Q: A lysine stands out among the leucines and isoleucines along one helical face of this target. What is the protein?

A: It is restriction endonuclease subunit S from Methanobrevibacter, or possibly one domain of it. The structures and binding effects here are model predictions, and experiments might show otherwise.

Q: The target sequence is: MIKIQIKKLSEISEIYTGVRLNRLKDHNTSLKKVIKKISSEDILEYDYSIESVSNSINDKFISRKNDIIISLLDPGAICKLESEGLIIPMQFAIIRLHENYDADFIINLLKSDLFERELVKLTEGTGIRIIKSSYLKELKLPIPDFEKQQKTGELLSLIEKKIVLNTKIIELEKQAKKAILNKTLGGN

The starting minibinder, of 64 residues, is: MKILKEIIKAYRENAEVILEFLKVLREWLKDDDDDDDDDDDDDDDFLDEYYEFLKRYVKKLKKL

Structure prediction before any mutation:
Amino acid sequence: MIKIQIKKLSEISEIYTGVRLNRLKDHNTSLKKVIKKISSEDILEYDYSIESVSNSINDKFISRKNDIIISLLDPGAICKLESEGLIIPMQFAIIRLHENYDADFIINLLKSDLFERELVKLTEGTGIRIIKSSYLKELKLPIPDFEKQQKTGELLSLIEKKIVLNTKIIELEKQAKKAILNKTLGGN
Amino acid sequence: MKILKEIIKAYRENAEVILEFLKVLREWLKDDDDDDDDDDDDDDDFLDEYYEFLKRYVKKLKKL
């Protein structure tokens, strides 16, 4: 029998609003990747820019493997980061899971109807989906034990990889159709 | 033709992920204490056949 505990997001993670970037005249800077935009459709897709950033930025604003970030301006945009060293700016919240919480499992809860339902409770059903990071701390999630999280998260991660590969195959097949027609007709 | 090589590689990668998915799915289903089917069923035989087919398919795609 699987035991599920209702836990607040703040009980399972450290939650930070991203850093406010300043263009300082700080001679101790380096080029860093700075998150610009994350997808509302794909939990692994994001864009970044390379910017000169102060080396004195608190390390908590620098990504770690399996960090989850959410847009505070568009809550449907949620991403799991696979890479370290990305600067996360203030339009995002960082959800950094504690031990015994599986990122692949948790991000799928956050993308589910459960997240939307809980958010509506906190915003009193106004239909406005702009959130403050303080609201994230109060989200309640059904959390099974860690072993179940890991097994389910692994399965969900593989489904996500299958979706990505199938999408790539569809695009390649579209390209192949054009290429075959062009070759038949003496094109390039 | 470069696009055809990319398609073959994508098919191979997809089959490899399906193989891993089937392993993980089988273990995930085995842990379910609420399994109503105690008898051997044809679904396990089908999954074994499909798994073996995919292994052979991947080997052929690597030779292309």

How do they meet?

A: The binder's first helix lies along that face, from target Lys151 past the central Lys162 to Ala176. Every replacement is in the binder, and each mutant is compared with the parent, the best design so far.

Q: Binder Leu29 and Asp32 have no lasting contact with the target. Suppose I claim that Leu29Ile + Asp32Phe binds better than the parent. Do you agree?

A: I disagree; the prediction is about equal, so the parent stays. Phe32 reaches target Ile2 and Lys148 without evident benefit, and Ile29 stays off the interface.

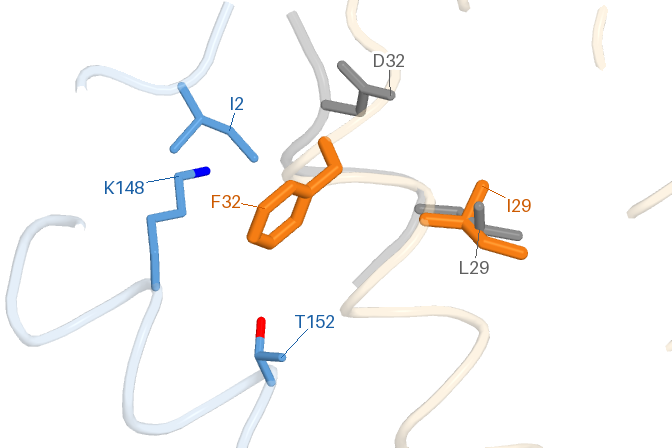
Asp32Phe + Leu29Ile near target Ile2, Lys148 and Thr152, with old side chains gray, new ones orange and target residues blue. Dashes in these pictures mark polar contacts in a single prediction; the discussion ignores those that don't recur across predictions.

Q: Binder Glu6 touches target Leu172, and Phe21 sits among target Leu155, Leu158, Ile159 and Lys162. Is binding worse or better with Glu6Gln + Phe21Tyr?

A: Worse, as predicted, and the mutant is dropped. It cannot be placed reliably on the target, so no contacts explain the loss, and neither replacement can be blamed alone.

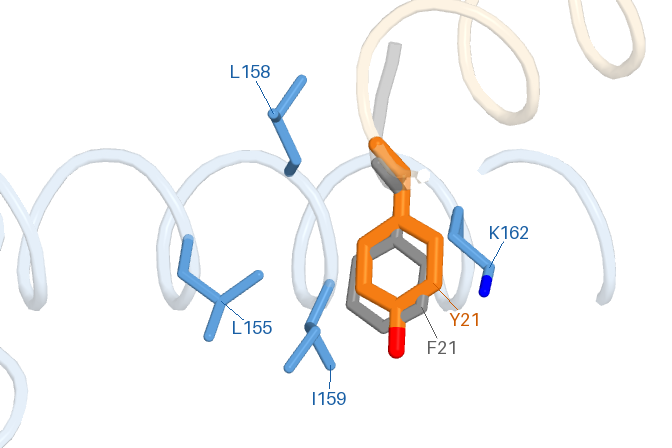
Phe21Tyr beside target Leu155, Leu158, Ile159 and Lys162.

Q: Binder Tyr11 and Asn14 both touch target Ile169 and hydrogen-bond to Glu173 and Asn166, respectively. Binder Glu20 rests on target Leu158, near the like-charged Glu154. What would you anticipate from Tyr11Lys + Asn14Glu + Glu20Arg?

A: A large predicted decline, so the parent stays. No dependable binding arrangement emerges. Disturbing the hydrogen bonds may contribute, but the individual effects cannot be separated.

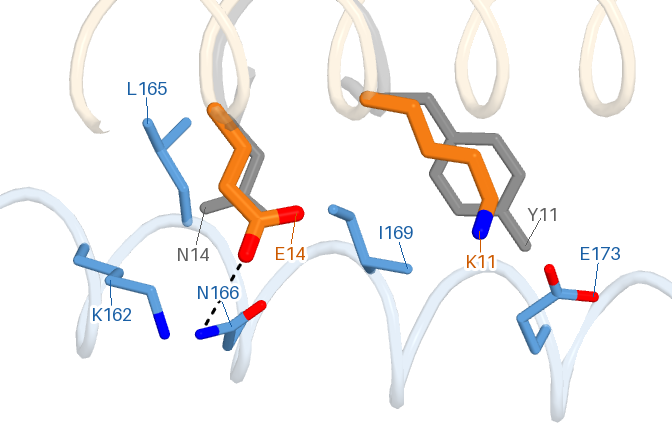
Asn14Glu + Tyr11Lys with target Lys162, Asn166, Ile169 and Glu173.

Q: Binder Ala10 touches target Ile169, as does Tyr11, with its bond to Glu173. Is binding enhanced by Ala10Val + Tyr11Lys?

A: Yes, predicted binding is enhanced, and this becomes the parent. Val10 spans target Leu165, Lys168 and Ile169, while Lys11 keeps only the Ile169 contact. Binder Ile7 gains target Glu173, and Asn14 lets go of target Asn166 and Ile169. Valine's extra nonpolar bulk may outweigh the lost hydrogen bonds, though the gain belongs to the pair.

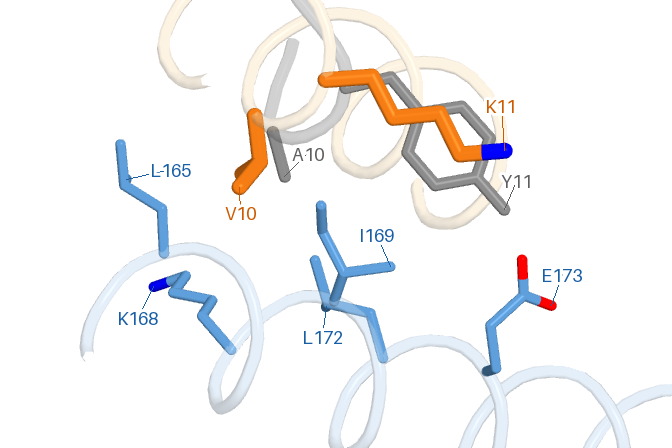
Ala10Val + Tyr11Lys with target Leu165, Lys168, Ile169 and Glu173.

Q: Besides that Val10 patch, binder Ile7 meets target Leu172 and Glu173, and Phe21 meets target Leu155, Leu158 and Ile159. What is your verdict on Ile7Thr + Val10Ala + Phe21Met: tighter, looser or the same?

A: Far looser by prediction, and it is discarded. Its placement is uncertain, but shrinking two nonpolar side chains and removing a ring plausibly leaves the target's hydrophobic stripe poorly covered.

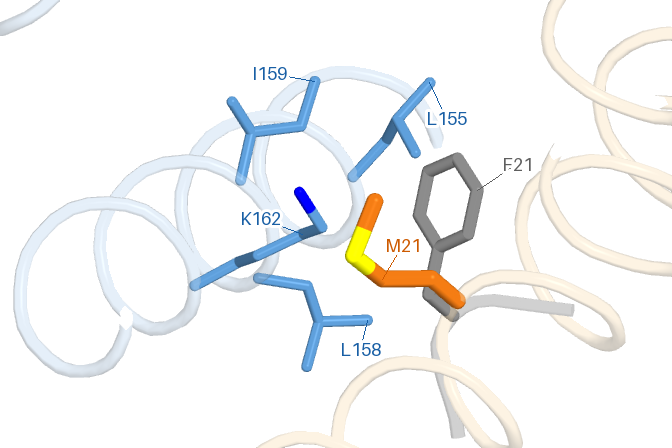
Phe21Met among target Leu155, Leu158, Ile159 and Lys162.

Q: Binder Glu13 lies against target Leu165, and Asp32 now forms a salt bridge with target Lys148. Would you agree that Glu13Ile + Asp32Ile binds better?

A: No, it is computed to be about equal and is not kept. Ile13 still meets Leu165, while Ile32 loses the bridge and only grazes target Ile2. The added hydrophobic surface seems to find little new to cover.

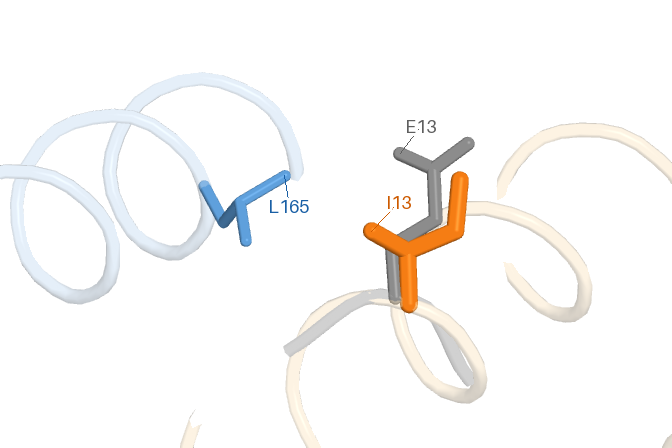
Glu13Ile next to target Leu165.

Q: Binder Glu6, Lys11 and Asn14 touch target Leu172, Ile169 and Leu165, respectively. Is binding worse or better with Glu6Met + Lys11His + Asn14His?

A: Far worse in the prediction, so the parent stands. Those contacts all persist, and His14 even adds target Lys162 and Ile169, so the contacts do not explain the loss.

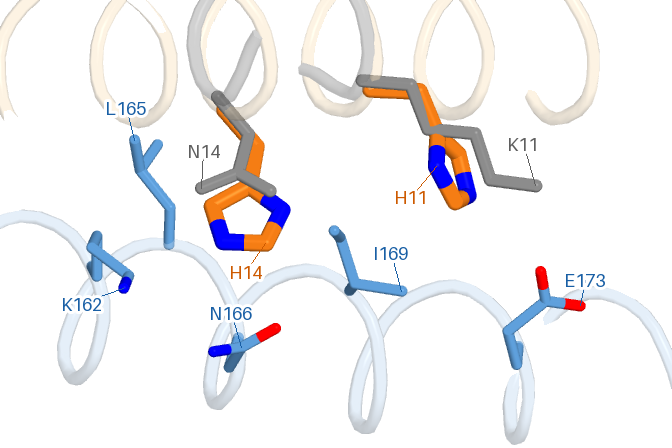
Asn14His + Lys11His with target Lys162, Leu165, Asn166 and Ile169.

Q: Binder Ile3 touches target Gln175 and Ala176, and Ile7 touches target Leu172 and Glu173. Binder Glu20 and Val24 share target Leu158, with Val24 also on Glu154 and Leu155. What do you expect from Ile3Gln + Ile7Arg + Glu20Ala + Val24Pro?

A: A steep decline in modelled binding, and it is set aside. No convincing complex forms. Proline probably disrupts the helix, and polar side chains likely suit the isoleucine positions poorly.

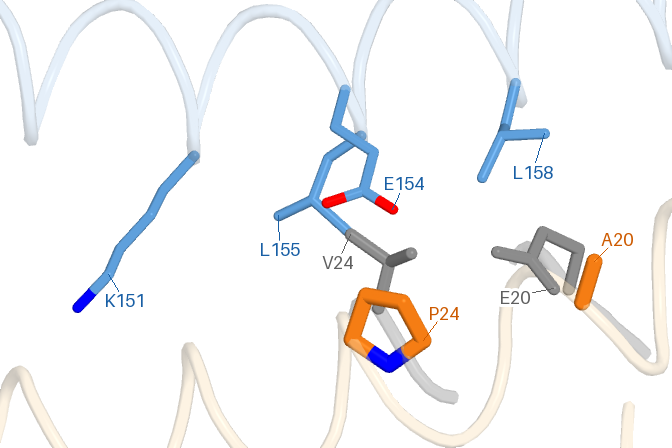
Val24Pro + Glu20Ala facing target Lys151, Glu154, Leu155 and Leu158.

Q: Ile7Ala + Val24Pro alters just two of those positions, over target Leu172 and Leu155. Does it enhance binding?

A: No, predicted binding is greatly diminished, and the parent remains. Again the placement is unresolved. Proline lacks the backbone hydrogen-bond donor a helix needs, but losing the bulk of Ile7 could also matter.

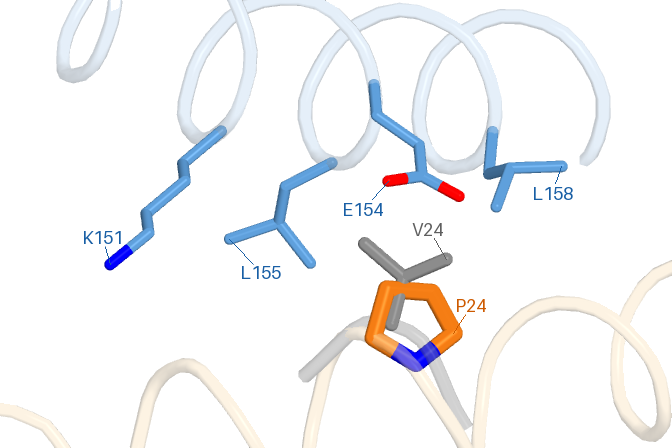
Val24Pro opposite target Lys151, Glu154, Leu155 and Leu158.

Q: Binder Glu6 and Ile7 share target Leu172, and Asn14 touches target Leu165. Is Glu6Tyr + Ile7His + Asn14Glu tighter, looser or the same?

A: Much looser, as computed, and it is not carried forward. There are no trustworthy contacts to read. Every mutant replacing Ile7 so far fares badly, which suggests that its nonpolar packing matters, although it never changes alone.

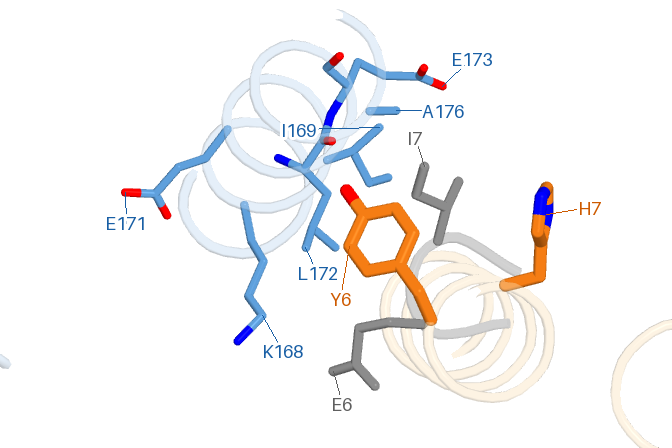
Ile7His + Glu6Tyr, laid onto the parent's pose, near target Lys168, Ile169, Leu172 and Glu173.

Q: Binder Glu20 sits near target Glu154, and Phe21 on the patch around target Leu158. Binder Asp31 and Asp32 form salt bridges with target Lys151 and Lys148, though Asp31 is also near target Glu147. I claim Glu20Arg + Phe21Tyr + Asp31Leu + Asp32Phe binds better. Agree or disagree?

A: Agree; it is predicted to bind better and becomes the parent. Arg20 keeps target Leu158, and Tyr21 adds target Lys162. Leu31 lies on target Glu147, Lys148 and Lys151, Phe32 meets target Ile2, and binder Trp28 settles against target Thr152. Less repulsion between acids and more nonpolar contact may outweigh the lost bridges. Three of these replacements also occur in mutants that bring no gain, so context seems important.

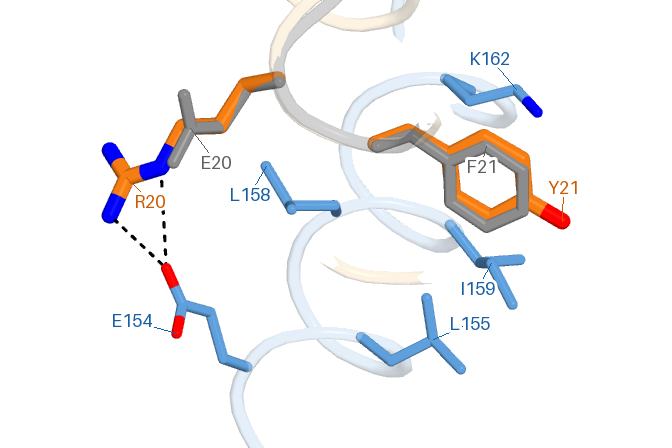
Phe21Tyr + Glu20Arg with target Glu154, Leu155, Leu158, Ile159 and Lys162.

Q: Binder Ile18 touches target Lys162, Leu25 touches target Leu155, and Asp35 sits in a loop with no stable target contact. Is binding worse or better with Ile18Ser + Leu25Lys + Asp35Pro?

A: Better in the model, making this the parent. Ser18 only brushes Lys162, Lys25 still leans on Leu155, and Pro35 stays clear. Binder Ile3 picks up target Leu172, but the contacts offer no clear explanation.

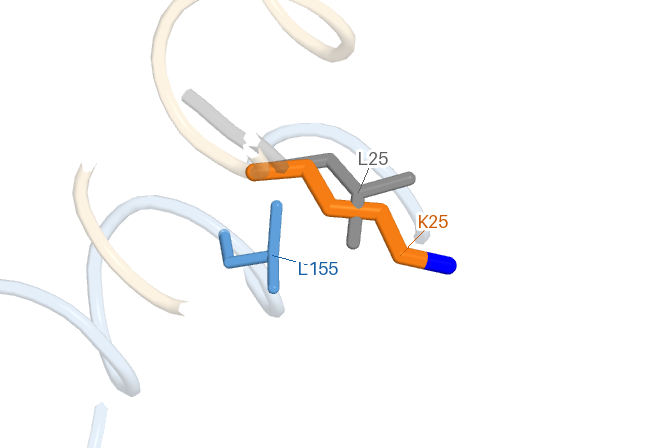
Leu25Lys beside target Leu155.

Q: In this parent, Asn14 touches target Leu165 and again hydrogen-bonds to Asn166, while binder Arg12 and Arg26 are off the interface. What would you anticipate from Arg12Ile + Asn14Glu + Arg26Lys?

A: A predicted improvement, and all three are kept. Glu14 retains those contacts and forms a salt bridge with target Lys162, which also gains a hydrogen bond to binder Ser18. This network is a plausible cause. Glu14 also appears in two much poorer mutants, so any benefit may depend on its neighbours.

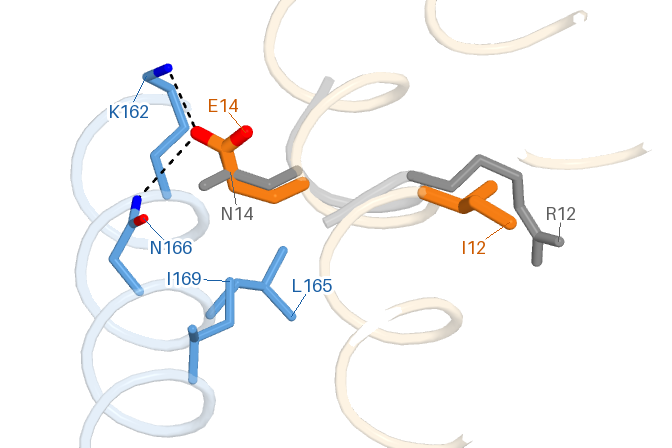
Asn14Glu + Arg12Ile with target Lys162, Leu165, Asn166 and Ile169.

Q: Binder Glu6 rests on target Leu172, while Asp44 and Lys55, in the binder's second helix, have no regular target partner. Does Glu6Gln + Asp44Ile + Lys55Gln enhance binding?

A: No, computed binding is essentially unaltered, and the parent stays. Gln6 keeps the Leu172 contact and the others gain none, suggesting that position 6 does not need its charge.

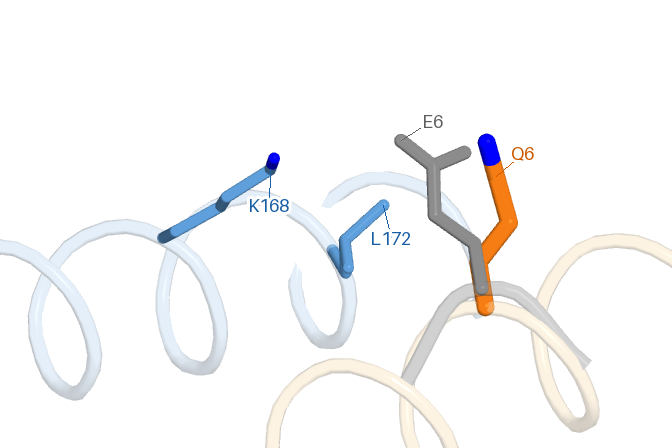
Glu6Gln near target Lys168 and Leu172.

Q: Binder Tyr21 covers target Leu155, Leu158, Ile159 and Lys162, whereas binder Leu22, Asp36 and Leu47 lie outside the interface. What is the verdict on Tyr21Phe + Leu22Phe + Asp36Leu + Leu47Thr?

A: Looser by prediction, so it is dropped. Phe21 covers the same residues and the others stay clear, but binder Glu14 loses its bridge to Lys162. The tyrosine hydroxyl may help position that lysine in this parent, or the other replacements may disturb the binder's fold.

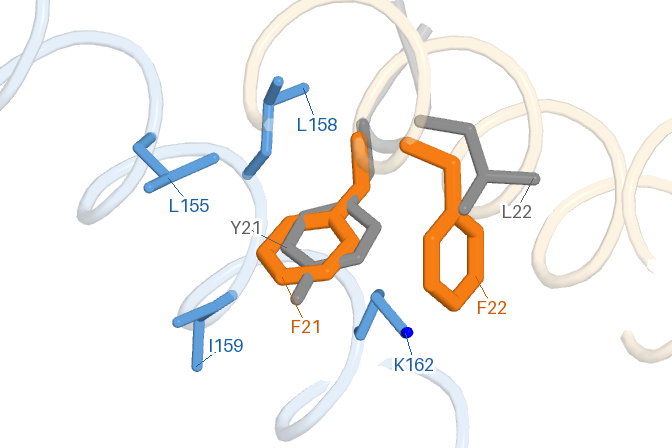
Tyr21Phe + Leu22Phe with target Leu155, Leu158, Ile159 and Lys162.

Q: Asp42, Phe53 and Lys63, in the binder's second helix, make no lasting target contact. Would you agree that Asp42Arg + Phe53Ala + Lys63Ser beats the parent?

A: I disagree; predicted binding is about equal, and the parent is retained. The new side chains also miss the target, which probably explains it.

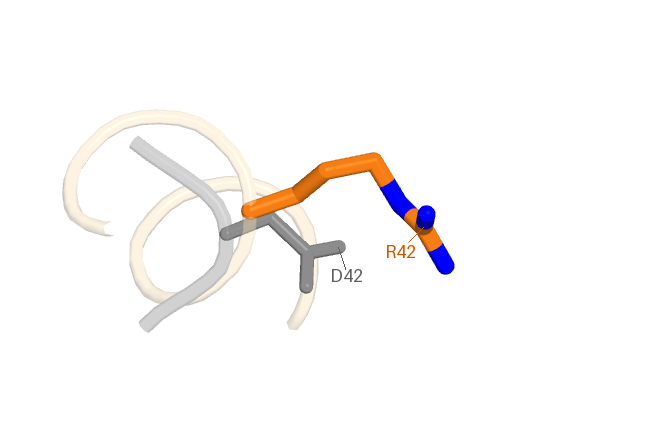
Asp42Arg, with no target residue close enough to be drawn.

Q: Which design is best overall?

A: The one carrying Ala10Val + Tyr11Lys + Arg12Ile + Asn14Glu + Ile18Ser + Glu20Arg + Phe21Tyr + Leu25Lys + Arg26Lys + Asp31Leu + Asp32Phe + Asp35Pro. It is predicted to bind far better than the start, with a confidently modelled interface.

Its sequence is: MKILKEIIKVKIEEAEVSLRYLKVKKEWLKLFDDPDDDDDDDDDDFLDEYYEFLKRYVKKLKKL

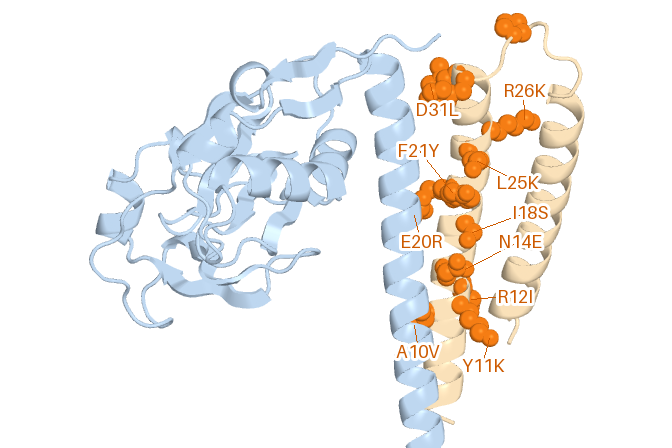
The whole final complex, with the target pale blue, the binder pale orange and side chains that differ from the start as orange spheres.

Q: What does this target want from a binder?

A: The predictions favor an unbroken helix covering its hydrophobic stripe. That means branched nonpolar side chains at binder positions 3, 7 and 10, over target Leu165 to Ala176, and an aromatic ring at 21, here tyrosine, over target Leu155 to Lys162. Binder Val24 and Trp28 continue the cover across target Leu155, and Leu31 and Phe32 extend it to target Lys148 and Ile2.

In the middle, they favor polar partners for target Lys162, here binder Glu14 and Ser18, provided the surrounding packing is intact. They lean against acids facing target Glu147 and Glu154, small or polar residues at binder position 7, and proline within the contact helix. Changes in the second helix show no predicted benefit. Since the replacements always come in groups, these preferences are inferences from combinations.